# Minibinder variants against a Leucobacter putative nucleic acid-binding Zn ribbon protein

The binder covered a helical surface on a putative nucleic acid-binding Zn ribbon protein from Leucobacter. A tryptophan and several aliphatic side chains formed a hydrophobic strip there, bordered by glutamates and an arginine. Two helices of the 70-residue minibinder lay against it.

Target sequence: MLESVVVDMGWSSELEQARIIEEWPAFVGTATAEHTTVTGIRDGVLEIQCDSTTWATELRRLRAEMLTRLLTEYPDSEIRDLRFRAPGAPSWRHGPRVVPGRGPRDTYG

Starting binder: ESYIAVYVRVYRSIIRAARRELRRQGVSGRRLRRLVRRDRRAARRFLRRDYAKSSPPAAVAALVAALEAQ

A model of the two together, with the target as the first chain:
């Protein structure tokens, strides 16, 4: 009866979702794992932050195939979808090439 | 939340629910303590088995120790 309580209250799904996050590198492979971070699971959607727009675009093309594999490997997870997010533009701040502003006090000292 | 911490949290929730149900059924005193002890052992066995699917023996031993401390 205890196992029935676990299933009835959804804890099997919660445990399997934690396992997905733990095993993410093995699931997607080392190369992909270095460019992705699972940020959470919300309403059955596995959310993955990518470190480049290129990675996000390529993984979105593979979404259906990855979802099929995910559901096969984790049948009790209750995952419905994968969402891949592109980064903000961290590279918009490439080092100190920006000349400090010339406010009123900068013009001569 | 760490991977092991999820299992500890679920364990506590399982036992809380089991105790609540036993009390609703009128179980109290020594009988309640006995049945809860049985449910604790069963819950630990289940969680250990499930955790072992993705964890090496040393990590499984750490989980068992954490659950026994609850």
């Amino acid at each position: 009866m205890l196992e029935s309580v676990v299933v009835d209250m959804g804890w099997s799904s919660e445990l399997e979702q934690a396992r997905i996050i733990e095993e993410w590198p093995a699931f997607v492979g080392t190369a992909t794992a270095e460019h992705t971070t699972v940020t959470g699971i919300r309403d059955g959607v596995l959310e993955i932050q990518c470190d480049s727009t290129t990675w996000a675009t390529e993984l979105r093309r593979l979404r259906a195939e990855m979802l099929t594999r995910l559901l096969t490997e984790y049948p009790d997870s209750e995952i419905r979808d994968l969402r891949f997010r592109a980064p903000g533009a961290p590279s918009w701040r490439h080092g100190p090439r920006v000349v400090p502003g010339r406010g009123p006090r900068d013009t001569y000292g | 939340e760490s991977y092991i911490a999820v299992y500890v949290r679920v364990y506590r929730s399982i036992i809380r629910a089991a105790r609540r149900e036993l009390r609703r059924q009128g179980v109290s005193g020594r009988r309640l303590r006995r049945l809860v002890r049985r449910d604790r052992r069963a819950a630990r066995r289940f969680l250990r088995r499930d955790y072992a699917k993705s964890s090496p023996p040393a990590a499984v031993a750490a989980l068992v120790a954490a659950l026994e401390a609850q």

All structures and outcomes were computed rather than measured, with each effect judged by comparing predicted interfaces. Each variant was built on the current lead, the best design up to that point, and compared with it. Residues belong to the binder unless assigned to the target.

1. In p.Tyr7His/Lys53Ser, the residues replaced were Tyr7, which rested on target Leu15, and Lys53, which grazed target Arg19 and Glu23. With this pair, the binder was predicted to grip the target far worse, so the starting design remained the current lead. No reliable binding position emerged. The smaller, more polar histidine may have covered the leucine poorly, although neither substitution was tested alone.

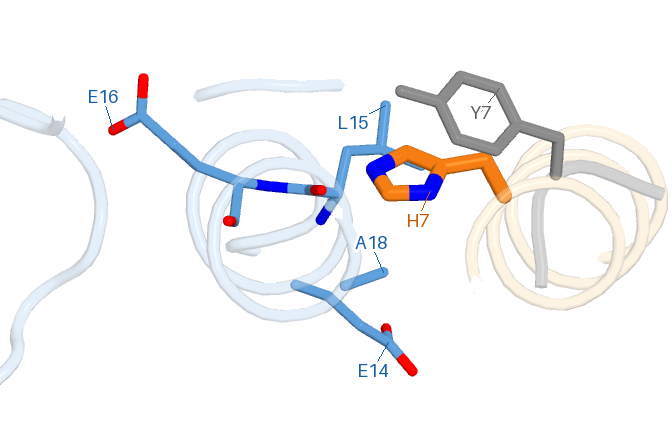
The p.Tyr7His substitution laid onto the earlier pose, with the old side chain gray, the new one orange, and target Glu14, Leu15, Glu16 and Ala18 blue. These views use one predicted model apiece and draw its polar contacts as dashes; a bond that most other predictions lack is treated as absent in the text.

2. The variant p.Phe46Tyr/Ser55Lys changed a second-helix ring lying against target Glu3 and Val6, and a loop serine with no steady partner. The pair was predicted to be favorable for binding and became the current lead. Tyr46 kept the old contacts and reached target Leu2, while Lys55 lay against target Glu22 and formed a salt bridge with it. Broader packing, the new charge pair or both could explain the gain.

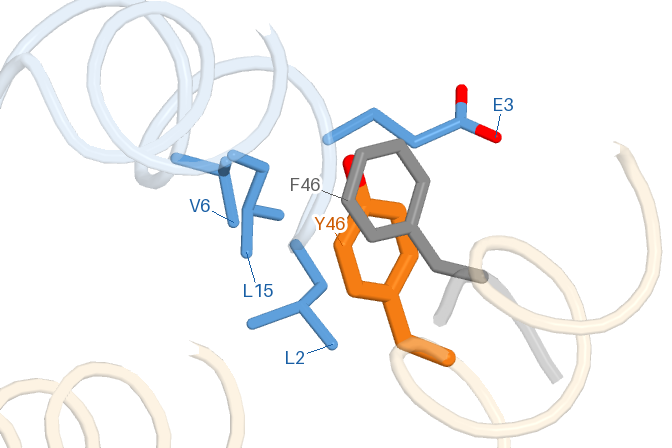
The p.Phe46Tyr substitution beside target Leu2, Glu3, Val6 and Leu15.

3. In p.Tyr3Glu/Asp50Phe, the outgoing tyrosine had spanned target Ala18, Arg19 and Glu22, and the aspartate had only brushed target Leu15. These substitutions were expected to weaken the complex greatly and were dropped. The binder could not be placed with confidence. Glu3 plausibly gave up packing surface while bringing negative charge near target Glu22, but Phe50 may also have contributed.

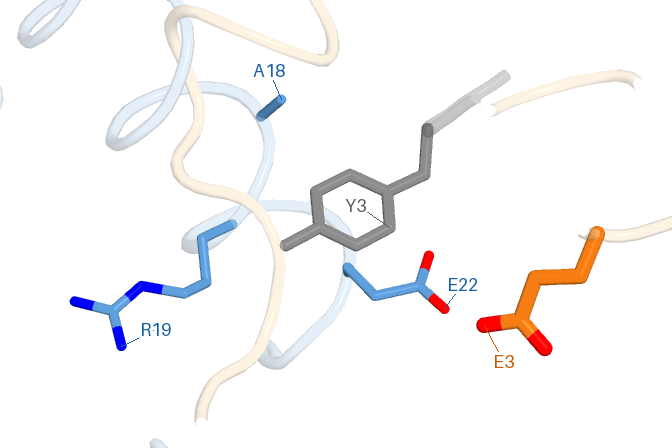
The p.Tyr3Glu substitution laid onto the earlier pose, with target Ala18, Arg19 and Glu22.

4. The substitutions p.Tyr46Phe/Leu47Arg affected neighbors: Tyr46 covered target Leu2, Glu3 and Val6, and Leu47 met target Leu15. With them, the modelled grip was far worse, and the current lead stood. The interface was left undefined. Since phenylalanine had supported an interface in the starting design, the likelier cause was a charged arginine replacing half of a leucine pair.

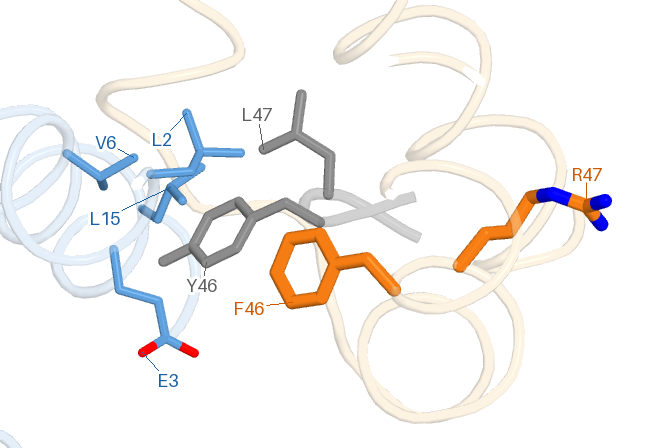
The p.Tyr46Phe/Leu47Arg pair overlaid on the earlier pose, with target Leu2, Glu3, Val6 and Leu15.

5. In p.Ile14Val/Asp50Phe, Ile14 had leaned on target Trp11, while Asp50 had skimmed target Leu15. The combination was computed to be highly unfavorable for binding and was set aside. It gave no dependable pose. Valine may have been too short to meet the tryptophan, but Phe50 had also appeared in variant 3 and was an equally reasonable suspect.

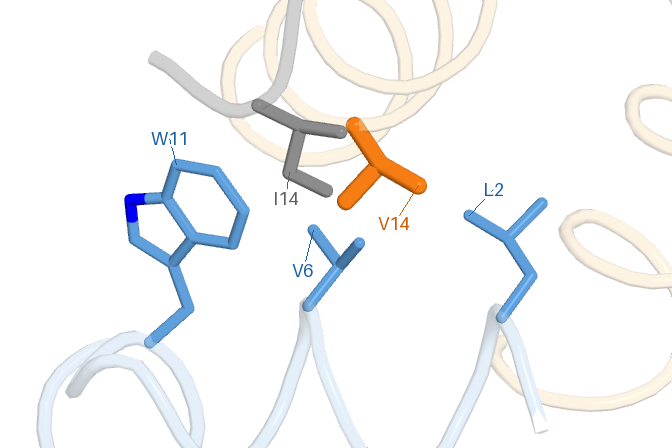
The p.Ile14Val substitution beside target Leu2, Val6 and Trp11.

6. The variant p.Val6Arg/Tyr46Met replaced the binder valine facing target Ala18 and the ring over target Leu2, Glu3 and Val6. It was expected to weaken the complex severely and was not kept. No convincing arrangement was found. Arginine may have crowded a close nonpolar contact, and flexible methionine may have been a poor stand-in for a flat ring.

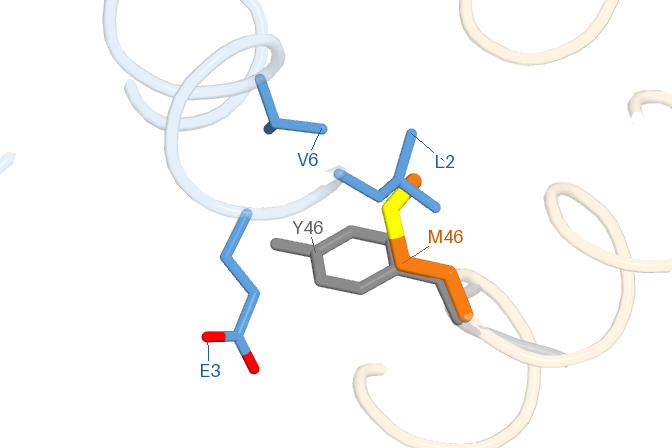
The p.Tyr46Met substitution laid onto the earlier pose, with target Leu2, Glu3 and Val6.

7. Two tyrosines changed in p.Tyr7Glu/Tyr46Ala, the first from against target Leu15 and the second from against target Leu2, Glu3 and Val6. With both replaced, the binder was predicted to hold far less well, and the current lead stayed. Its placement became uncertain, probably because both contacting helices lost a large packing surface at once.

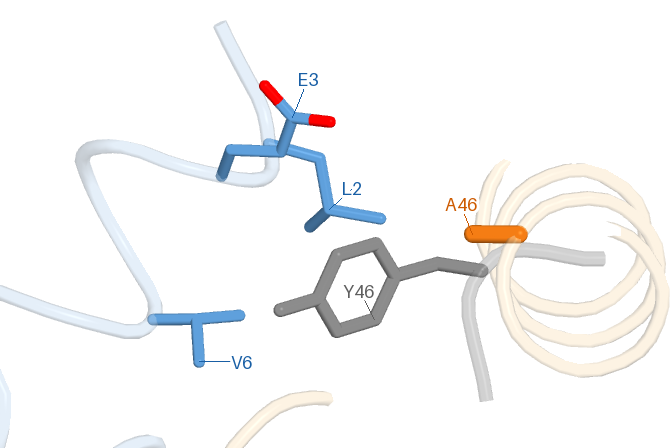
The p.Tyr46Ala substitution overlaid on the earlier pose, with target Leu2, Glu3 and Val6.

8. In p.Ala42Glu/Leu47Pro, Ala42 had scarcely reached target Leu2, whereas Leu47 had sat against target Leu15. The pair was predicted to be strongly unfavorable and was discarded. No trustworthy complex emerged. Proline lacks a backbone amide hydrogen and may have distorted the second helix, while glutamate would have been an awkward neighbor for a leucine.

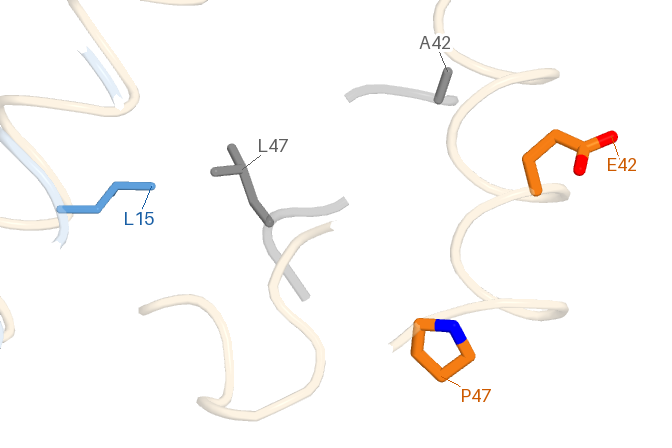
The p.Ala42Glu/Leu47Pro pair laid onto the earlier pose, with target Leu15.

9. The variant p.Val10Tyr/Ser13Phe enlarged two residues that touched target Trp11, with Val10 also meeting target Leu15. It was expected to weaken the complex sharply and went no further. The binder had no well-defined position. Two added rings may have taken more room than the tryptophan left between the helices.

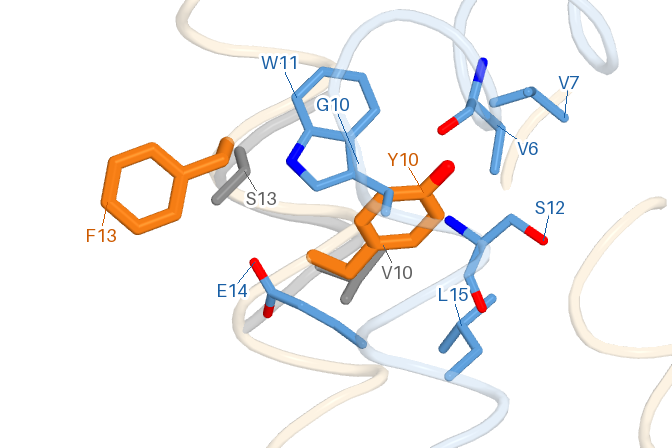
The p.Val10Tyr/Ser13Phe pair overlaid on the earlier pose, with target residues including Trp11, Glu14 and Leu15.

10. In p.Tyr7Ile/Val10Leu, both original residues had contacted target Leu15, and Val10 had also touched target Trp11. With these substitutions, the predicted grip was far poorer, leaving the current lead in place. No contacts could be assigned reliably. Both replacements were hydrophobic, which suggests that this patch depended on shape as well as nonpolar character.

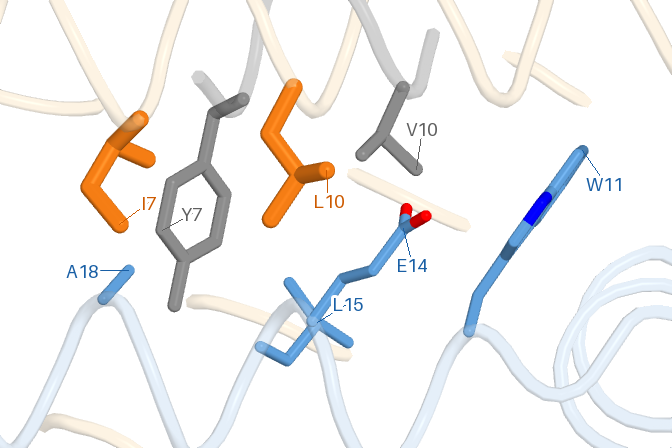
The p.Tyr7Ile/Val10Leu pair beside target Trp11, Glu14, Leu15 and Ala18.

11. The variant p.Tyr3Leu/Asp50His exchanged the ring across target Ala18, Arg19 and Glu22, and the aspartate at the fringe of target Leu15. It was computed to be favorable for binding and became the current lead. Leu3 kept the tyrosine's partners, and His50 settled against target Leu15 and Glu16. Target Arg19 gained packing from Tyr7 and a hydrogen bond from Ser54, though the like charge of Lys53 came close, and Lys55 lost its packing against target Glu22. Replacing an acid near target Glu16 may have helped, as may a trimmer side chain at position 3.

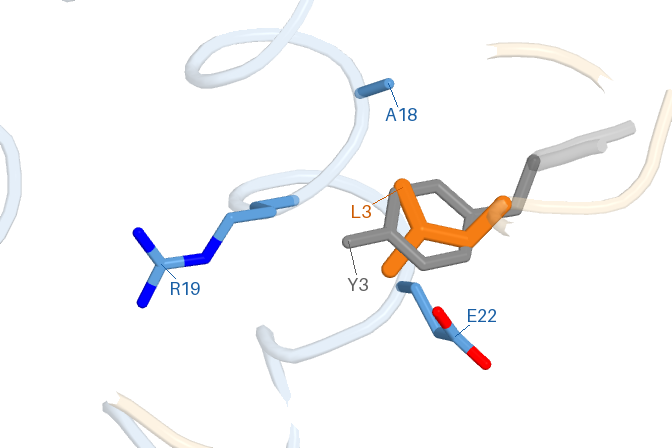
The p.Tyr3Leu substitution beside target Ala18, Arg19 and Glu22.

12. In p.Leu3Lys/Ser13Asp, the leucine had covered target Ala18, Arg19 and Glu22, and the serine had adjoined target Trp11. The changes were expected to weaken the complex greatly and were rejected. The pose was unresolved. Lys3 may have been repelled by target Arg19, and burying Asp13 against the tryptophan would probably have been costly.

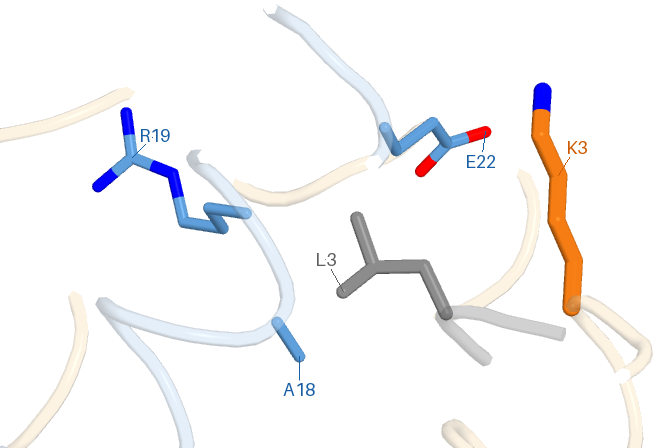
The p.Leu3Lys substitution laid onto the earlier pose, with target Ala18, Arg19 and Glu22.

13. The variant p.Ile14Thr/Ala42Thr replaced an isoleucine nestled against target Val6 and Trp11, and an alanine just reaching target Leu2. With both threonines, the modelled grip was far worse, and neither was retained. The binder shifted, leaving Thr14 only glancing contact with the isoleucine's partners and Thr42 brushing target Glu3 and Val7. Tyr46 left target Glu3, hydrogen-bonded to target Ser12 and joined Leu47 on target Trp11. Ser13 lost that tryptophan, and Tyr7 lost target Arg19. A shorter, polar residue at position 14 plausibly loosened a hydrophobic anchor.

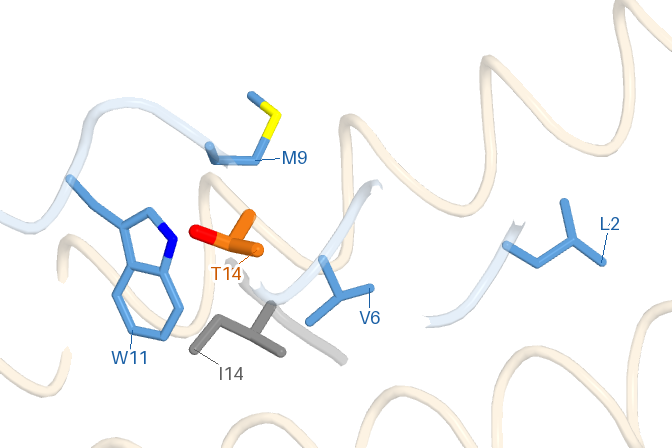
The p.Ile14Thr substitution beside target Leu2, Val6, Met9 and Trp11.

14. In p.Tyr46Arg/Ala58Glu, Tyr46 had rested on target Glu3 and Val6, while Ala58 in the third helix had no stable contact. The pair was predicted to be very unfavorable and was dropped. In a shifted pose, Arg46 merely grazed target Val6 and Val7, and Glu58 found no partner. His50 gained a hydrogen bond to target Glu16, but Leu47 left target Leu15 and Arg49 lost its salt bridge to target Glu3. The ring had probably helped seat the second helix.

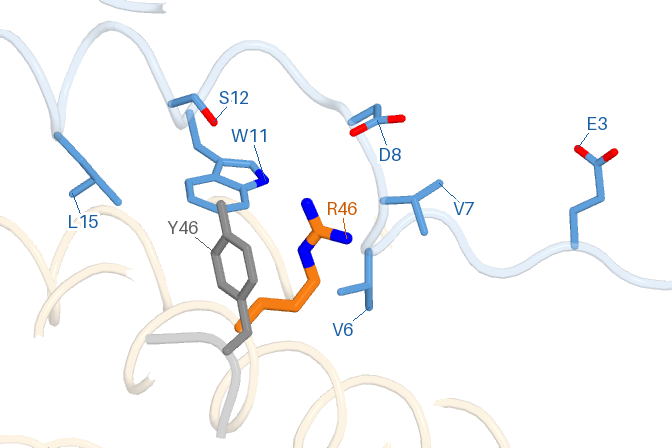
The p.Tyr46Arg substitution with target residues including Glu3, Val6, Val7 and Trp11.

15. The substitutions p.Ser13Ile/Tyr46Met altered the serine beside target Trp11 and the tyrosine over target Glu3 and Val6. They were expected to weaken the complex severely, so the current lead stayed. No secure placement emerged. As in variant 6, methionine may have failed to replace the ring, although a bulkier residue at position 13 could also have interfered.

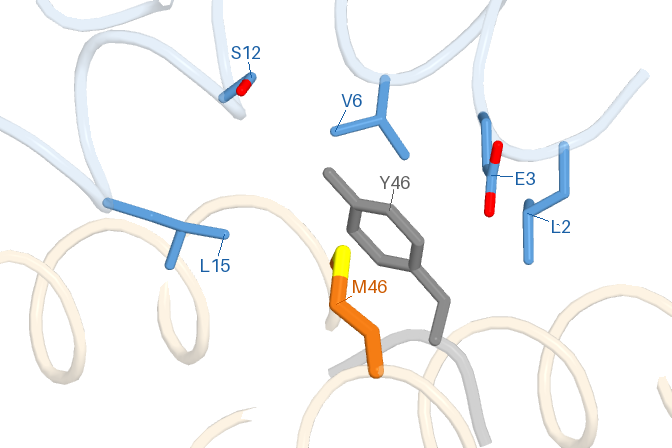
The p.Tyr46Met substitution overlaid on the earlier pose, with target Leu2, Glu3, Val6, Ser12 and Leu15.

16. In p.Ala17Tyr/Leu22Lys, both on the first helix, Ala17 had lightly touched target Trp11 and Leu22 had made no steady contact. With this pair, the binder was predicted to grip better, and it became the current lead. Tyr17 spread across target Val5, Met9 and Trp11, and Tyr46 regained target Leu2. Lys22 stayed out of the interface, so wider coverage of the hydrophobic strip was the likelier explanation, though Tyr17 was never tested alone.

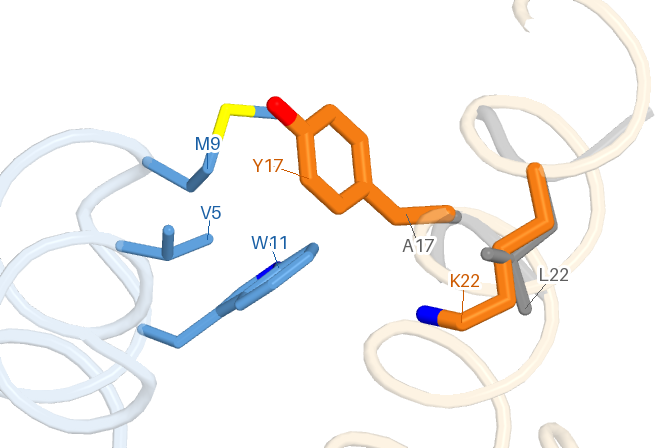
The p.Ala17Tyr/Leu22Lys pair with target Val5, Met9 and Trp11.

17. The variant p.Tyr46Arg/Lys55Ser replaced the ring on target Leu2, Glu3 and Val6, and the lysine salt-bridged to target Glu22 and Glu23. It was computed to be highly unfavorable and was set aside. Neither new residue held a steady contact, and the binder moved, separating Tyr17 from target Trp11, Leu47 from target Leu15 and Arg49 from target Glu3. The resemblance to variant 14 pointed to Arg46, perhaps compounded by the lost loop salt bridges.

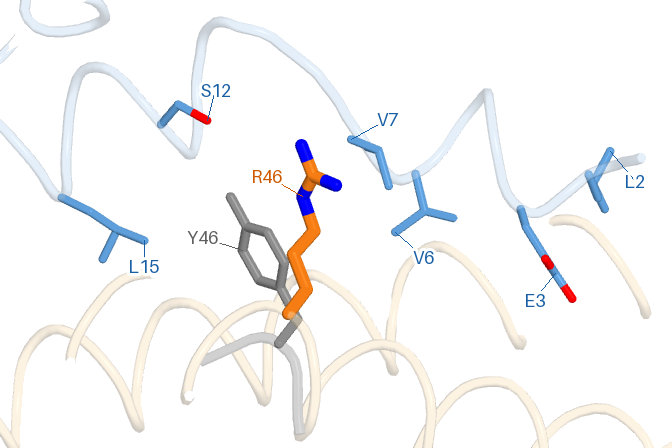
The p.Tyr46Arg substitution with target residues including Leu2, Glu3, Val6 and Leu15.

18. In p.Arg9Met/Ala42Ile, Arg9 had formed a salt bridge with target Glu14, and Ala42 had skimmed target Leu2. The pair was expected to weaken the complex greatly and was not kept. Met9 had no lasting contact, while Ile42 packed against target Leu2 and Tyr46 lost it. The variant seems to have surrendered a charge pair while merely trading one hydrophobic contact for another.

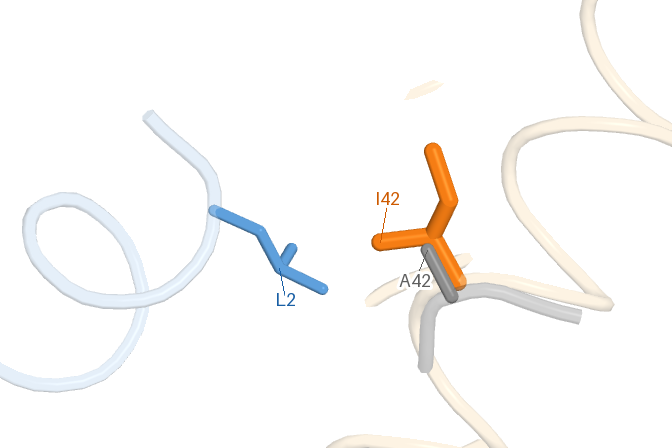
The p.Ala42Ile substitution beside target Leu2.

The best design overall was variant 16, which carried p.Tyr3Leu/Ala17Tyr/Leu22Lys/Phe46Tyr/Asp50His/Ser55Lys relative to the start. It was predicted to bind far better than the starting design, with a confidently modelled interface.

Final binder: ESLIAVYVRVYRSIIRYARREKRRQGVSGRRLRRLVRRDRRAARRYLRRHYAKSKPPAAVAALVAALEAQ

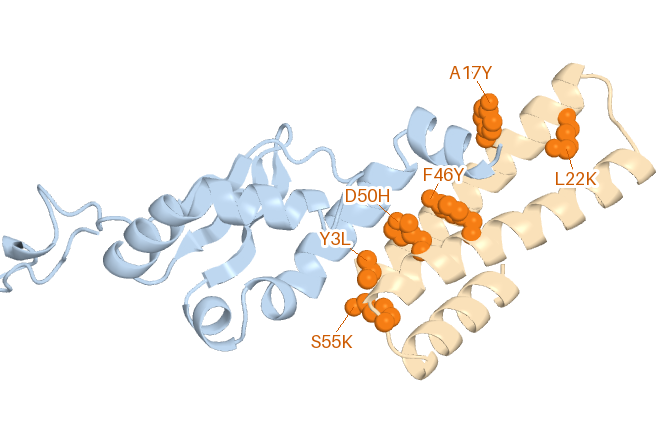
The whole final complex, with the target pale blue, the binder pale orange and side chains that differ from the start as orange spheres.

The predictions favored closely fitted cover for the target's hydrophobic strip. Val10, Ser13, Ile14 and Tyr17 surrounded target Trp11, with Tyr17 extending to target Val5 and Met9, while Tyr7, Val10, Leu47 and His50 enclosed target Leu15. At one end, an aromatic residue at position 46 suited target Leu2, Glu3 and Val6. At the other, uncharged packing residues at binder positions 3 and 6 suited target Ala18. Around the rim, the preferred design paired basic side chains with acids: Arg9 with target Glu14, Arg49 with target Glu3, and Lys55 with target Glu22 and Glu23. Ser54 added hydrogen bonds to target Arg19 and Glu23.

The predictions disfavored variants that put charge at positions 3, 6, 7, 13 or 47, enlarged positions 10, 13 or 42, shortened Ile14, removed the ring at 7 or 46, or gave up a rim salt bridge. The same held for proline at 47 and phenylalanine at 50. Because substitutions came in pairs, each preference remains an inference, and keeping a ring at position 46 had the most repeated support.